Target, the ethanolamine utilization protein EutQ from Gammaproteobacteria: MIQPLAINVDQVRYTQRPLSGQARVKMGWSVPLEDEGPLLAGFARWDGDDSPYKILDYDEVLIVLEGHFGFQLESGERFEGGPHTTLRIPRDTAVKYFGTEAKVFFVITPPGE

Starting binder, a nanobody (VHH): AVQLQASGGGFVQPGGSLRLSCAASGFTSSSYYINWFRQAPGKEREFVSEIQIAFGDTYYADSVKGRFTISRDNSKNTVYLQMNSLRAEDTATYYCAKTSDVLRYSPEHYYWGQGTQVTVSS

The two are predicted to dock like this:
């Protein structure tokens, strides 16, 4: 059963993504998969590296809290902004992320299998 | 249901080669990653290699870089680990596991296959 909660960013434990091409990316969950709810949420920090391309198996909405952050489609089209910019990426979209001293809050649907 | 079947283990002399296979079934998407991990007796399970299925990006632990090659054949839903220049310290049970991007750092949420034994001994 899903319970109400309030989580401040100071309560979120960030971890670096080990053994990945995004070694400078730190991410922490405030609404984790273990809650088994319809949405997951967390915070991420980007230290200037682009991610590799991936295809999302979830829908994603995020807000830029600090710095500059965005994503690029395979076409080369870029979607980006500074603080308080909302970004939306539907599932089955191929994207890479990029950012400069960025902090974001994101919400996703549960990932597929 | 998601199923992963690792195979191709065996006995080999130091300096020899083996190719492991990880056959996957029951997946509904190609937006995932396949990992190889290994575990020697008395040691913790350790990361060996990872491949992103959609774009083919690969990653390796330092201990195997230059000796092991991960690859995929998407038409057969199979991932391979080519292991060359094998050493006694590569002796372990090897496991393949599936994950998504969002869960790549949470092995407790990976889908794990059964392991295959690799023994490197003269």
């Amino acid at each position: 059963m899903i319970q109400p909660l309030a989580i401040n960013v100071d309560q979120v434990r960030y971890t670096q993504r080990p053994l990945s091409g995004q070694a400078r990316v730190k991410m922490g969950w405030s609404v984790p998969l273990e809650d088994e709810g319809p949405l997951l949420a967390g915070f991420a920090r980007w230290d200037g590296d682009d991610s590799p391309y991936k295809i999302l198996d979830y829908d994603e909405v995020l807000i830029v809290l600090e710095g500059h952050f965005g994503f690029q489609l395979e076409s080369g089209e870029r979607f980006e902004g500074g603080p308080h910019t909302t970004l939306r990426i539907p599932r089955d979209t191929a994207v890479k992320y990029f950012g400069t001293e960025a902090k974001v809050f994101f919400v996703i649907t549960p990932p597929g299998e | 249901a998601v199923q992963l079947q690792a195979s191709g283990g065996g006995f080999v002399q130091p300096g020899g080669s083996l190719r492991l296979s990880c056959a996957a079934s029951g997946f509904t998407s190609s937006s995932y990653y396949i990992n190889w991990f290994r575990q020697a007796p008395g040691k913790e399970r350790e990361f060996v290699s990872e491949i992103q299925i959609a774009f083919g990006d690969t990653y390796y632990a330092d201990s195997v870089k230059g000796r092991f090659t991960i690859s995929r054949d998407n038409s057969k839903n199979t991932v391979y680990l080519q292991m060359n220049s094998l050493r006694a310290e590569d002796t372990a049970t090897y496991y393949c596991a599936k994950t998504s991007d969002v869960l790549r750092y949470s092995p407790e949420h990976y889908y794990w296959g059964q392991g295959t034994q690799v023994t490197v001994s003269s």

The site on EutQ includes the stretch from Gln16 to Gly21, a helical patch at Leu33 and Glu34, and the strand residues Met27, Trp29, Lys54, Ile55 and Ile108, with loops supplying Tyr58 and Pro111 to Glu113. Numbering is sequential along each chain and follows no antibody scheme. All structures and outcomes come from comparing computed models, and none is measured. Each design mutates the reference, the best binder so far, which at first is the starting sequence.

The V102I and H109R variant, modelled with the target, seems no different as a binder, and the reference stays. In CDR3, Ile102 keeps the valine's contacts with target Trp29, Ile108 and Pro111 and also reaches Met27 and Tyr58. Arg109 lies against target Leu33 and Glu34 as the histidine does, trading a hydrogen bond to Glu34 for a salt bridge. The added contacts bring no net predicted gain.

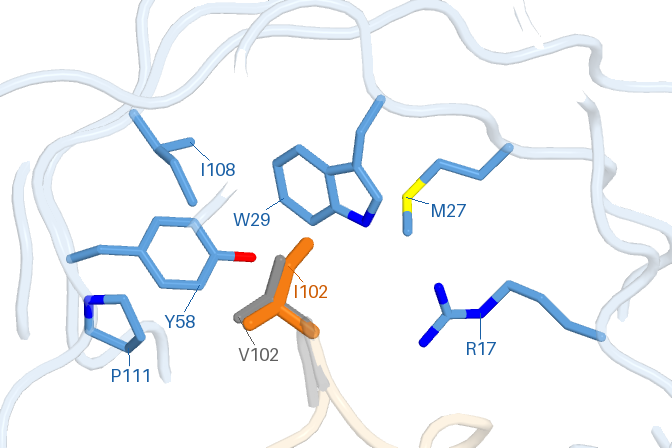
V102I, with the old side chain in gray, the new one in orange and target residues, including Met27, Trp29, Tyr58 and Ile108, in blue. In every panel, a dashed line is a polar contact in that particular model; the discussion ignores those that don't recur across predictions.

With D101L and Y105S in CDR3, the binder is predicted to bind less strongly. In the reference, Asp101 forms salt bridges with target Arg17 and Lys54, and Tyr105 rests against target Arg17 and Pro18. The variant cannot be placed reliably, so its contacts are unknown. Losing either the charge or the ring could be responsible.

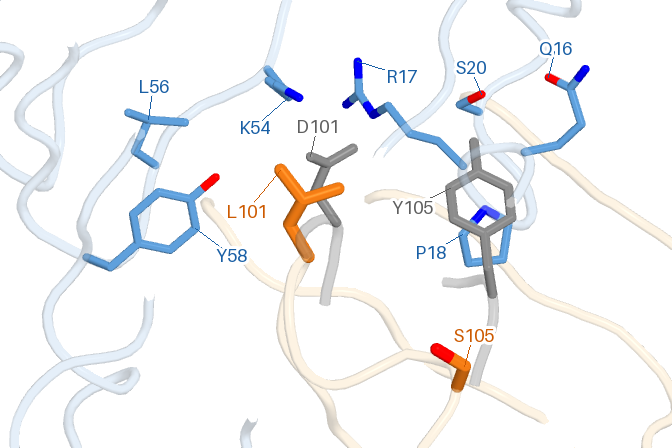
D101L and Y105S, with target Arg17, Pro18 and Lys54.

For V102Q with L103F, the computed verdict is unfavorable. Binder Val102 sits among the nonpolar target residues Trp29, Ile108 and Pro111, and binder Leu103 touches target Leu33. No dependable arrangement emerges for the variant. A polar amide may suit that patch poorly, or the phenyl ring may be too bulky.

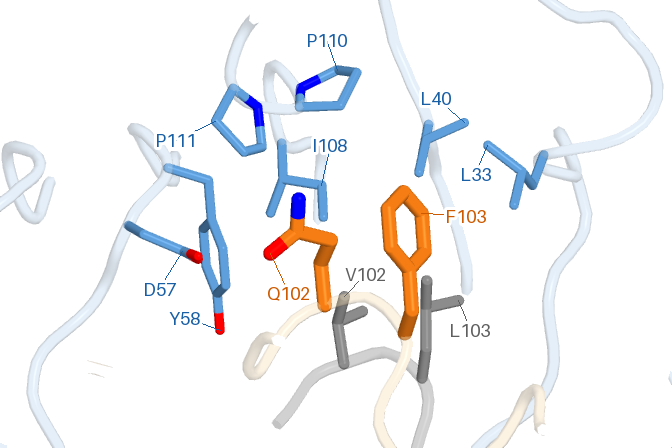
V102Q and L103F, with target Leu33, Tyr58, Ile108 and Pro111.

Modelled in the complex, the A54V and K98E variant appears to be a far weaker binder. In the reference, Ala54 of CDR2 touches target Ile55, and Lys98 of CDR3 hydrogen-bonds to the backbone of target Glu113. The variant's placement is uncertain. Glutamate cannot donate that bond and might be repelled by Glu113, while valine might crowd Ile55.

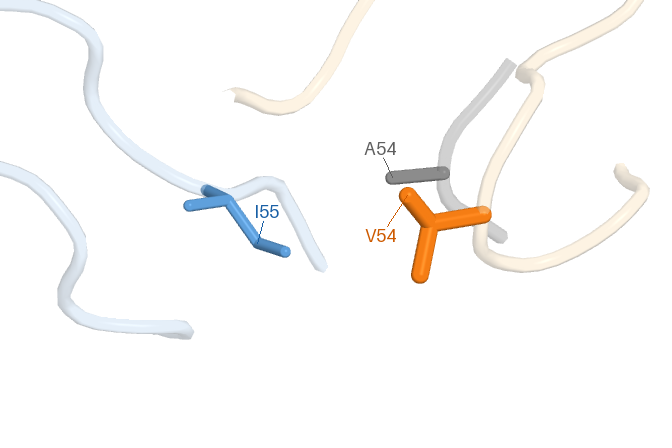
A54V, with target Ile55.

If the binder carries S31G, it is expected to bind more strongly, and this design becomes the reference. Ser31 in CDR1 sits against target Ile55, whereas Gly31 only grazes Ile55 and Asp57. Binder Ser29 gains a hydrogen bond to target Asp92, and binder Val102 exchanges target Pro111 for Met27. Removing the side chain may give the loop room, or the backbone freedom, to settle better.

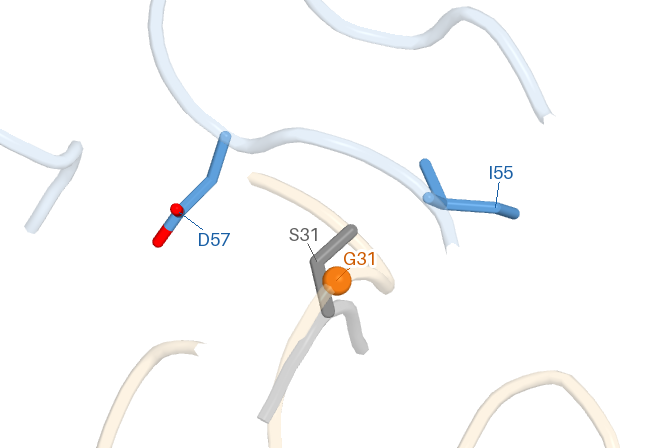
S31G, with target Ile55 and Asp57.

Looking at G31E with Y33F, the predicted verdict is unfavorable. Glu31 contacts target Ile55 and hydrogen-bonds to its backbone, while Phe33, also in CDR1, loses the tyrosine's faint touch on target Lys54. The bond from binder Ser29 to target Asp92 disappears, and binder Val102 returns from target Met27 to Pro111. This reverses the shifts seen with glycine, which points toward position 31, though Y33F may contribute.

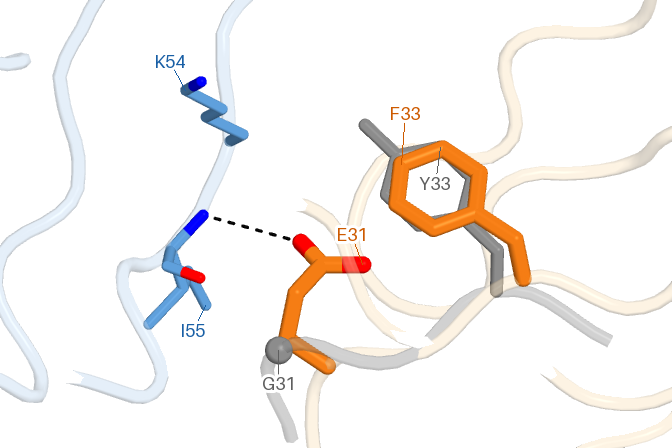
G31E and Y33F, with target Lys54 and Ile55.

The H109Q variant looks like a weaker binder in the model. Gln109 keeps the contact with target Leu33 and the hydrogen bond to target Glu34, but no longer lies closely against Glu34. Histidine and arginine both do, suggesting that a hydrogen bond alone does not replace the fit of a broader side chain.

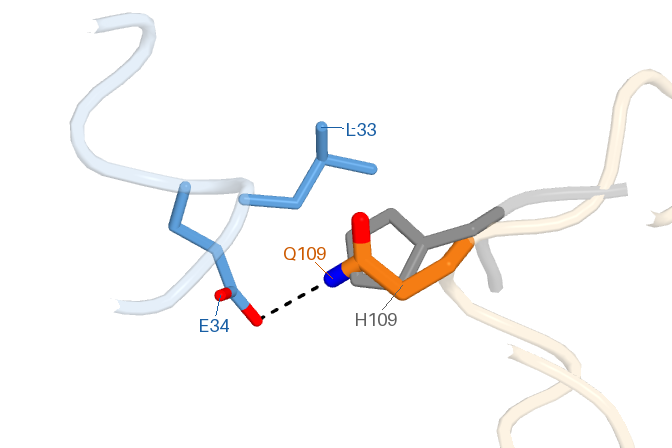
H109Q, with target Leu33 and Glu34.

Given Q52E and Y105F, the binder is predicted to hold the target more strongly, and both mutations enter the reference. In CDR2, Gln52 hydrogen-bonds to the backbone of target Tyr53, whereas Glu52 lies against target Lys54, where a negative charge is plausibly welcome. Phe105 keeps target Arg17 and exchanges Ser20 for Pro18 and Leu19, suitable neighbors for a ring without a hydroxyl. Binder Phe55 loses target Ile55. Either mutation could carry the gain.

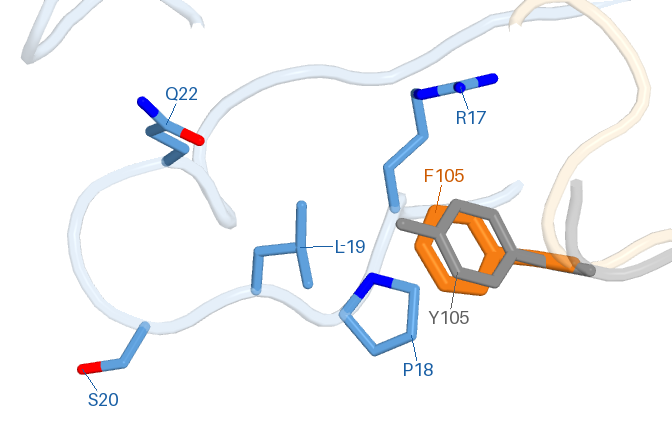
Y105F, with target Arg17, Pro18, Leu19 and Ser20.

For D101L alone, the computed verdict is strongly unfavorable. Leu101 still touches target Lys54, but the salt bridges to Arg17 and Lys54 are gone, as is the backbone hydrogen bond to Arg17. Binder Phe55 regains target Ile55 without making up the loss. The aspartate's charge appears central to engaging this basic patch, and its removal could also explain the earlier result with Y105S.

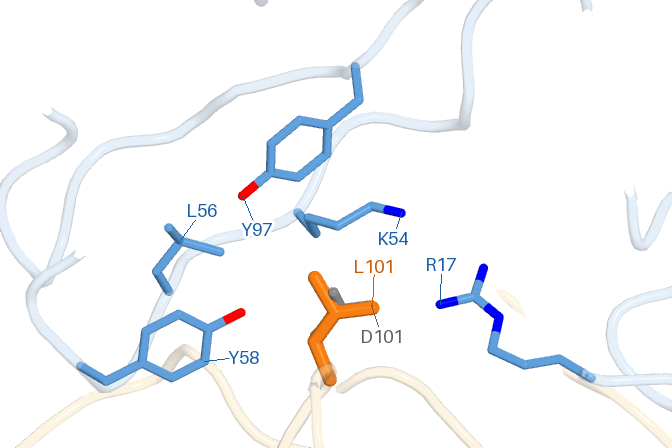
D101L, with target Arg17, Lys54 and Tyr58.

The G31V variant, modelled with EutQ, is seemingly a much weaker binder. Val31 presses against target Ile55, while binder Ala54 loses that residue, binder Glu52 leaves target Lys54, and binder Ser100 loses its hydrogen bond to target Asp57. New contacts from binder Ser29 to target Glu113 and from binder Phe55 to Ile55 do not compensate. A branched side chain here probably displaces the neighboring loops.

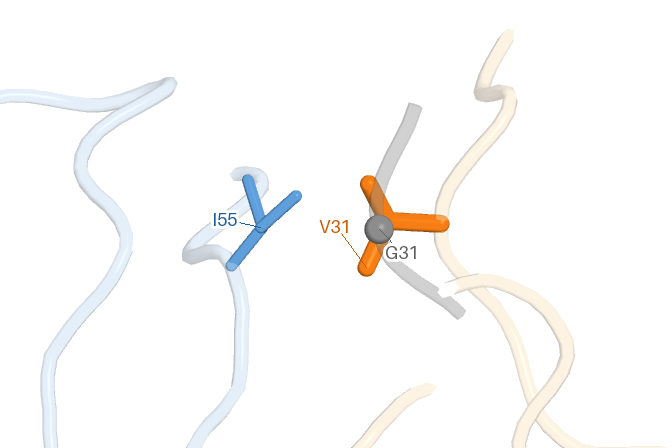
G31V, with target Ile55.

With V102E, the binder is expected to bind far less strongly. Val102 nestles among target Met27, Trp29, Tyr58 and Ile108. Glu102 loses Met27 and gains a salt bridge to target Arg17 and a hydrogen bond to Tyr58, but it also comes near target Glu60. Burying a carboxylate in a largely nonpolar pocket beside another acid likely costs more than the new bonds return.

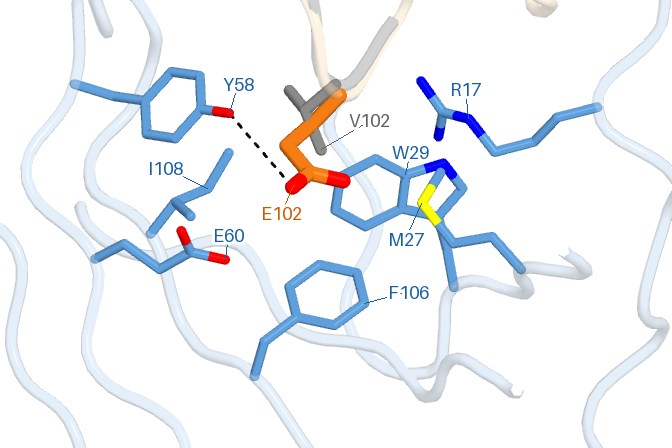
V102E, with target Arg17, Trp29, Tyr58, Glu60 and Ile108.

Looking at G26R with Y33Q in CDR1, the prediction is strongly unfavorable. Position 26 makes no lasting target contact before or after. Gln33 meets target Leu19, whereas the tyrosine brushes target Lys54. Contacts form elsewhere with target Asp92, Ile55 and Leu19, but binder Glu52 loses Lys54, binder Ser100 loses target Pro111, and binder Asp101 loses its backbone hydrogen bond to target Arg17. Tyr33 may support the surrounding loops, although an effect of replacing Gly26 cannot be excluded.

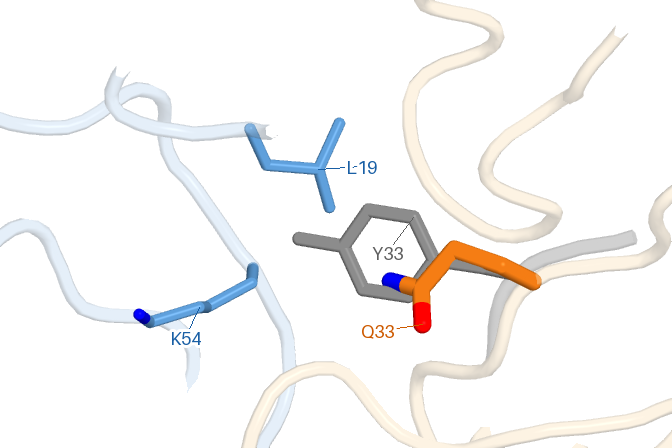
Y33Q, with target Leu19 and Lys54.

The S30R and F105N variant appears in the model to be a stronger binder, and it becomes the reference. Ser30 in CDR1 only skims target Ile55 and Asp92, while the longer Arg30 lies along Ile55 and hydrogen-bonds to the Asp92 backbone. Asn105 gives up target Pro18 and Leu19, keeps Arg17 and bonds to the backbone of Gln16. Binder Phe27 and Ser29 now engage target Glu113, and binder Tyr59 reaches target Gly21, although binder Ser100 loses its bond to target Asp57. The new bonds to the target backbone may explain the gain, which belongs to the pair.

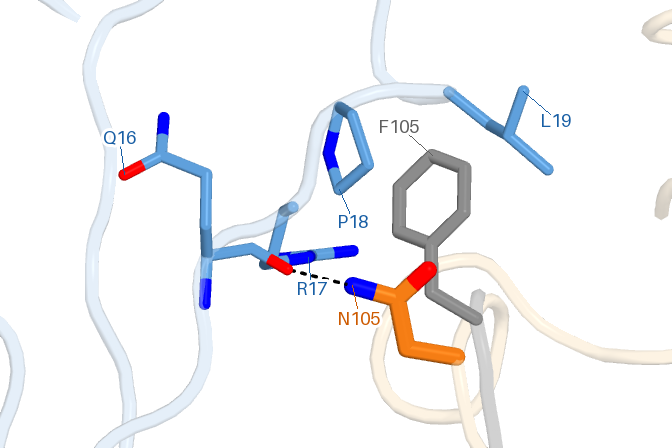
F105N, with target Gln16, Arg17, Pro18 and Leu19.

If R104H is made in CDR3, binding is predicted to be far weaker. Arg104 hydrogen-bonds to the backbone of target Leu19 and touches Ser20, despite sitting near the positive target Arg17. His104 contacts only target Pro18. Binder Val2 and Tyr59 also lose target Glu113 and Gly21, respectively, while binder Thr28 gains a backbone bond to Glu113. Arginine's reach seems to outweigh the nearby like charge.

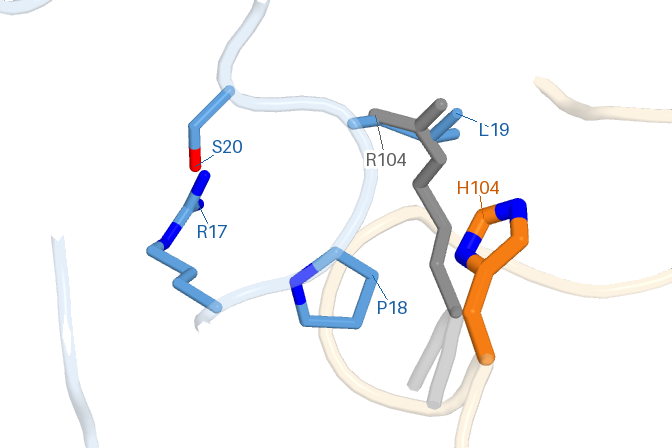
R104H, with target Arg17, Pro18, Leu19 and Ser20.

For F55Y with S100M, the modelled verdict is strongly unfavorable. In CDR2, Tyr55 adds a hydrogen bond to target Glu74 but loses Ala94. In CDR3, Met100 extends beyond the serine's contact with target Pro111 to Asp57 and Gly112. Binder Val2, Phe27 and Ser29 all let go of target Glu113, whose backbone bonds to binder Thr28 instead. The larger methionine may disturb that end of the target, but the two mutations are not tested apart.

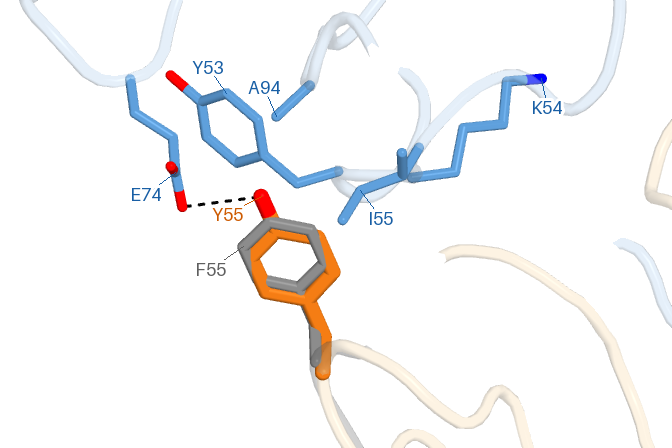
F55Y, with target Tyr53, Lys54, Glu74 and Ala94.

The G31M and N105K variant is computed to be a far weaker binder. In the reference, Gly31 lightly touches target Ile55 and Asp57, and Asn105 engages target Gln16 and Arg17. The model gives no trustworthy geometry for the variant. Crowding at position 31 would fit the other substitutions there, and lysine beside Arg17 could add repulsion.

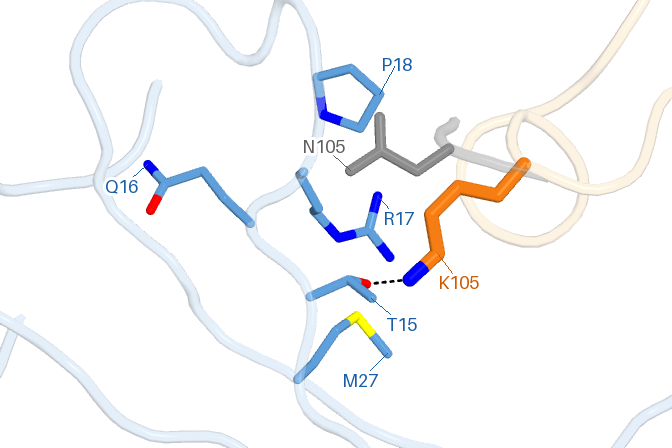
N105K, with target Gln16, Arg17 and Pro18.

The best design of the series carries S30R, S31G, Q52E and Y105N relative to the start. It is predicted to bind far better than the start, with a confidently modelled interface.

Its sequence: AVQLQASGGGFVQPGGSLRLSCAASGFTSRGYYINWFRQAPGKEREFVSEIEIAFGDTYYADSVKGRFTISRDNSKNTVYLQMNSLRAEDTATYYCAKTSDVLRNSPEHYYWGQGTQVTVSS

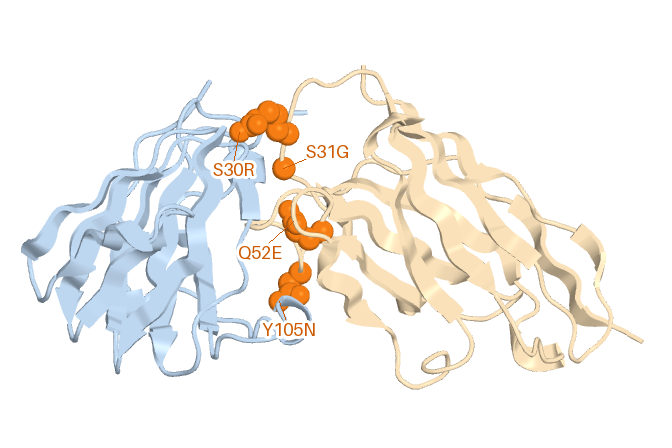
The whole final complex, with the target in pale blue, the binder in pale orange and the side chains that differ from the start as orange spheres.

The predictions favor a binder whose CDR3 matches each part of the site. Single mutations support an acidic Asp101 for target Arg17 and Lys54, a nonpolar residue such as valine at 102 for the pocket around target Trp29, and a long Arg104 reaching the backbone of target Leu19. Histidine at 109 suits target Leu33 and Glu34 better than glutamine does, and Ile102 with Arg109 is tolerated as a pair. In CDR1, glycine at 31 ranks above every alternative tried beside target Ile55.

Evidence from paired mutations is less specific. It favors binder Arg30 near target Asp92, binder Glu52 near target Lys54, and asparagine at 105, and it suggests keeping binder Tyr33, Ala54, Phe55, Lys98, Ser100 and Leu103. The predictions argue against bulk at 31, loss of the charge at 101, an acid at 102 and shortening 104 to histidine. An added hydrogen bond or salt bridge is a poor guide by itself, since several designs gain one and still rank far lower.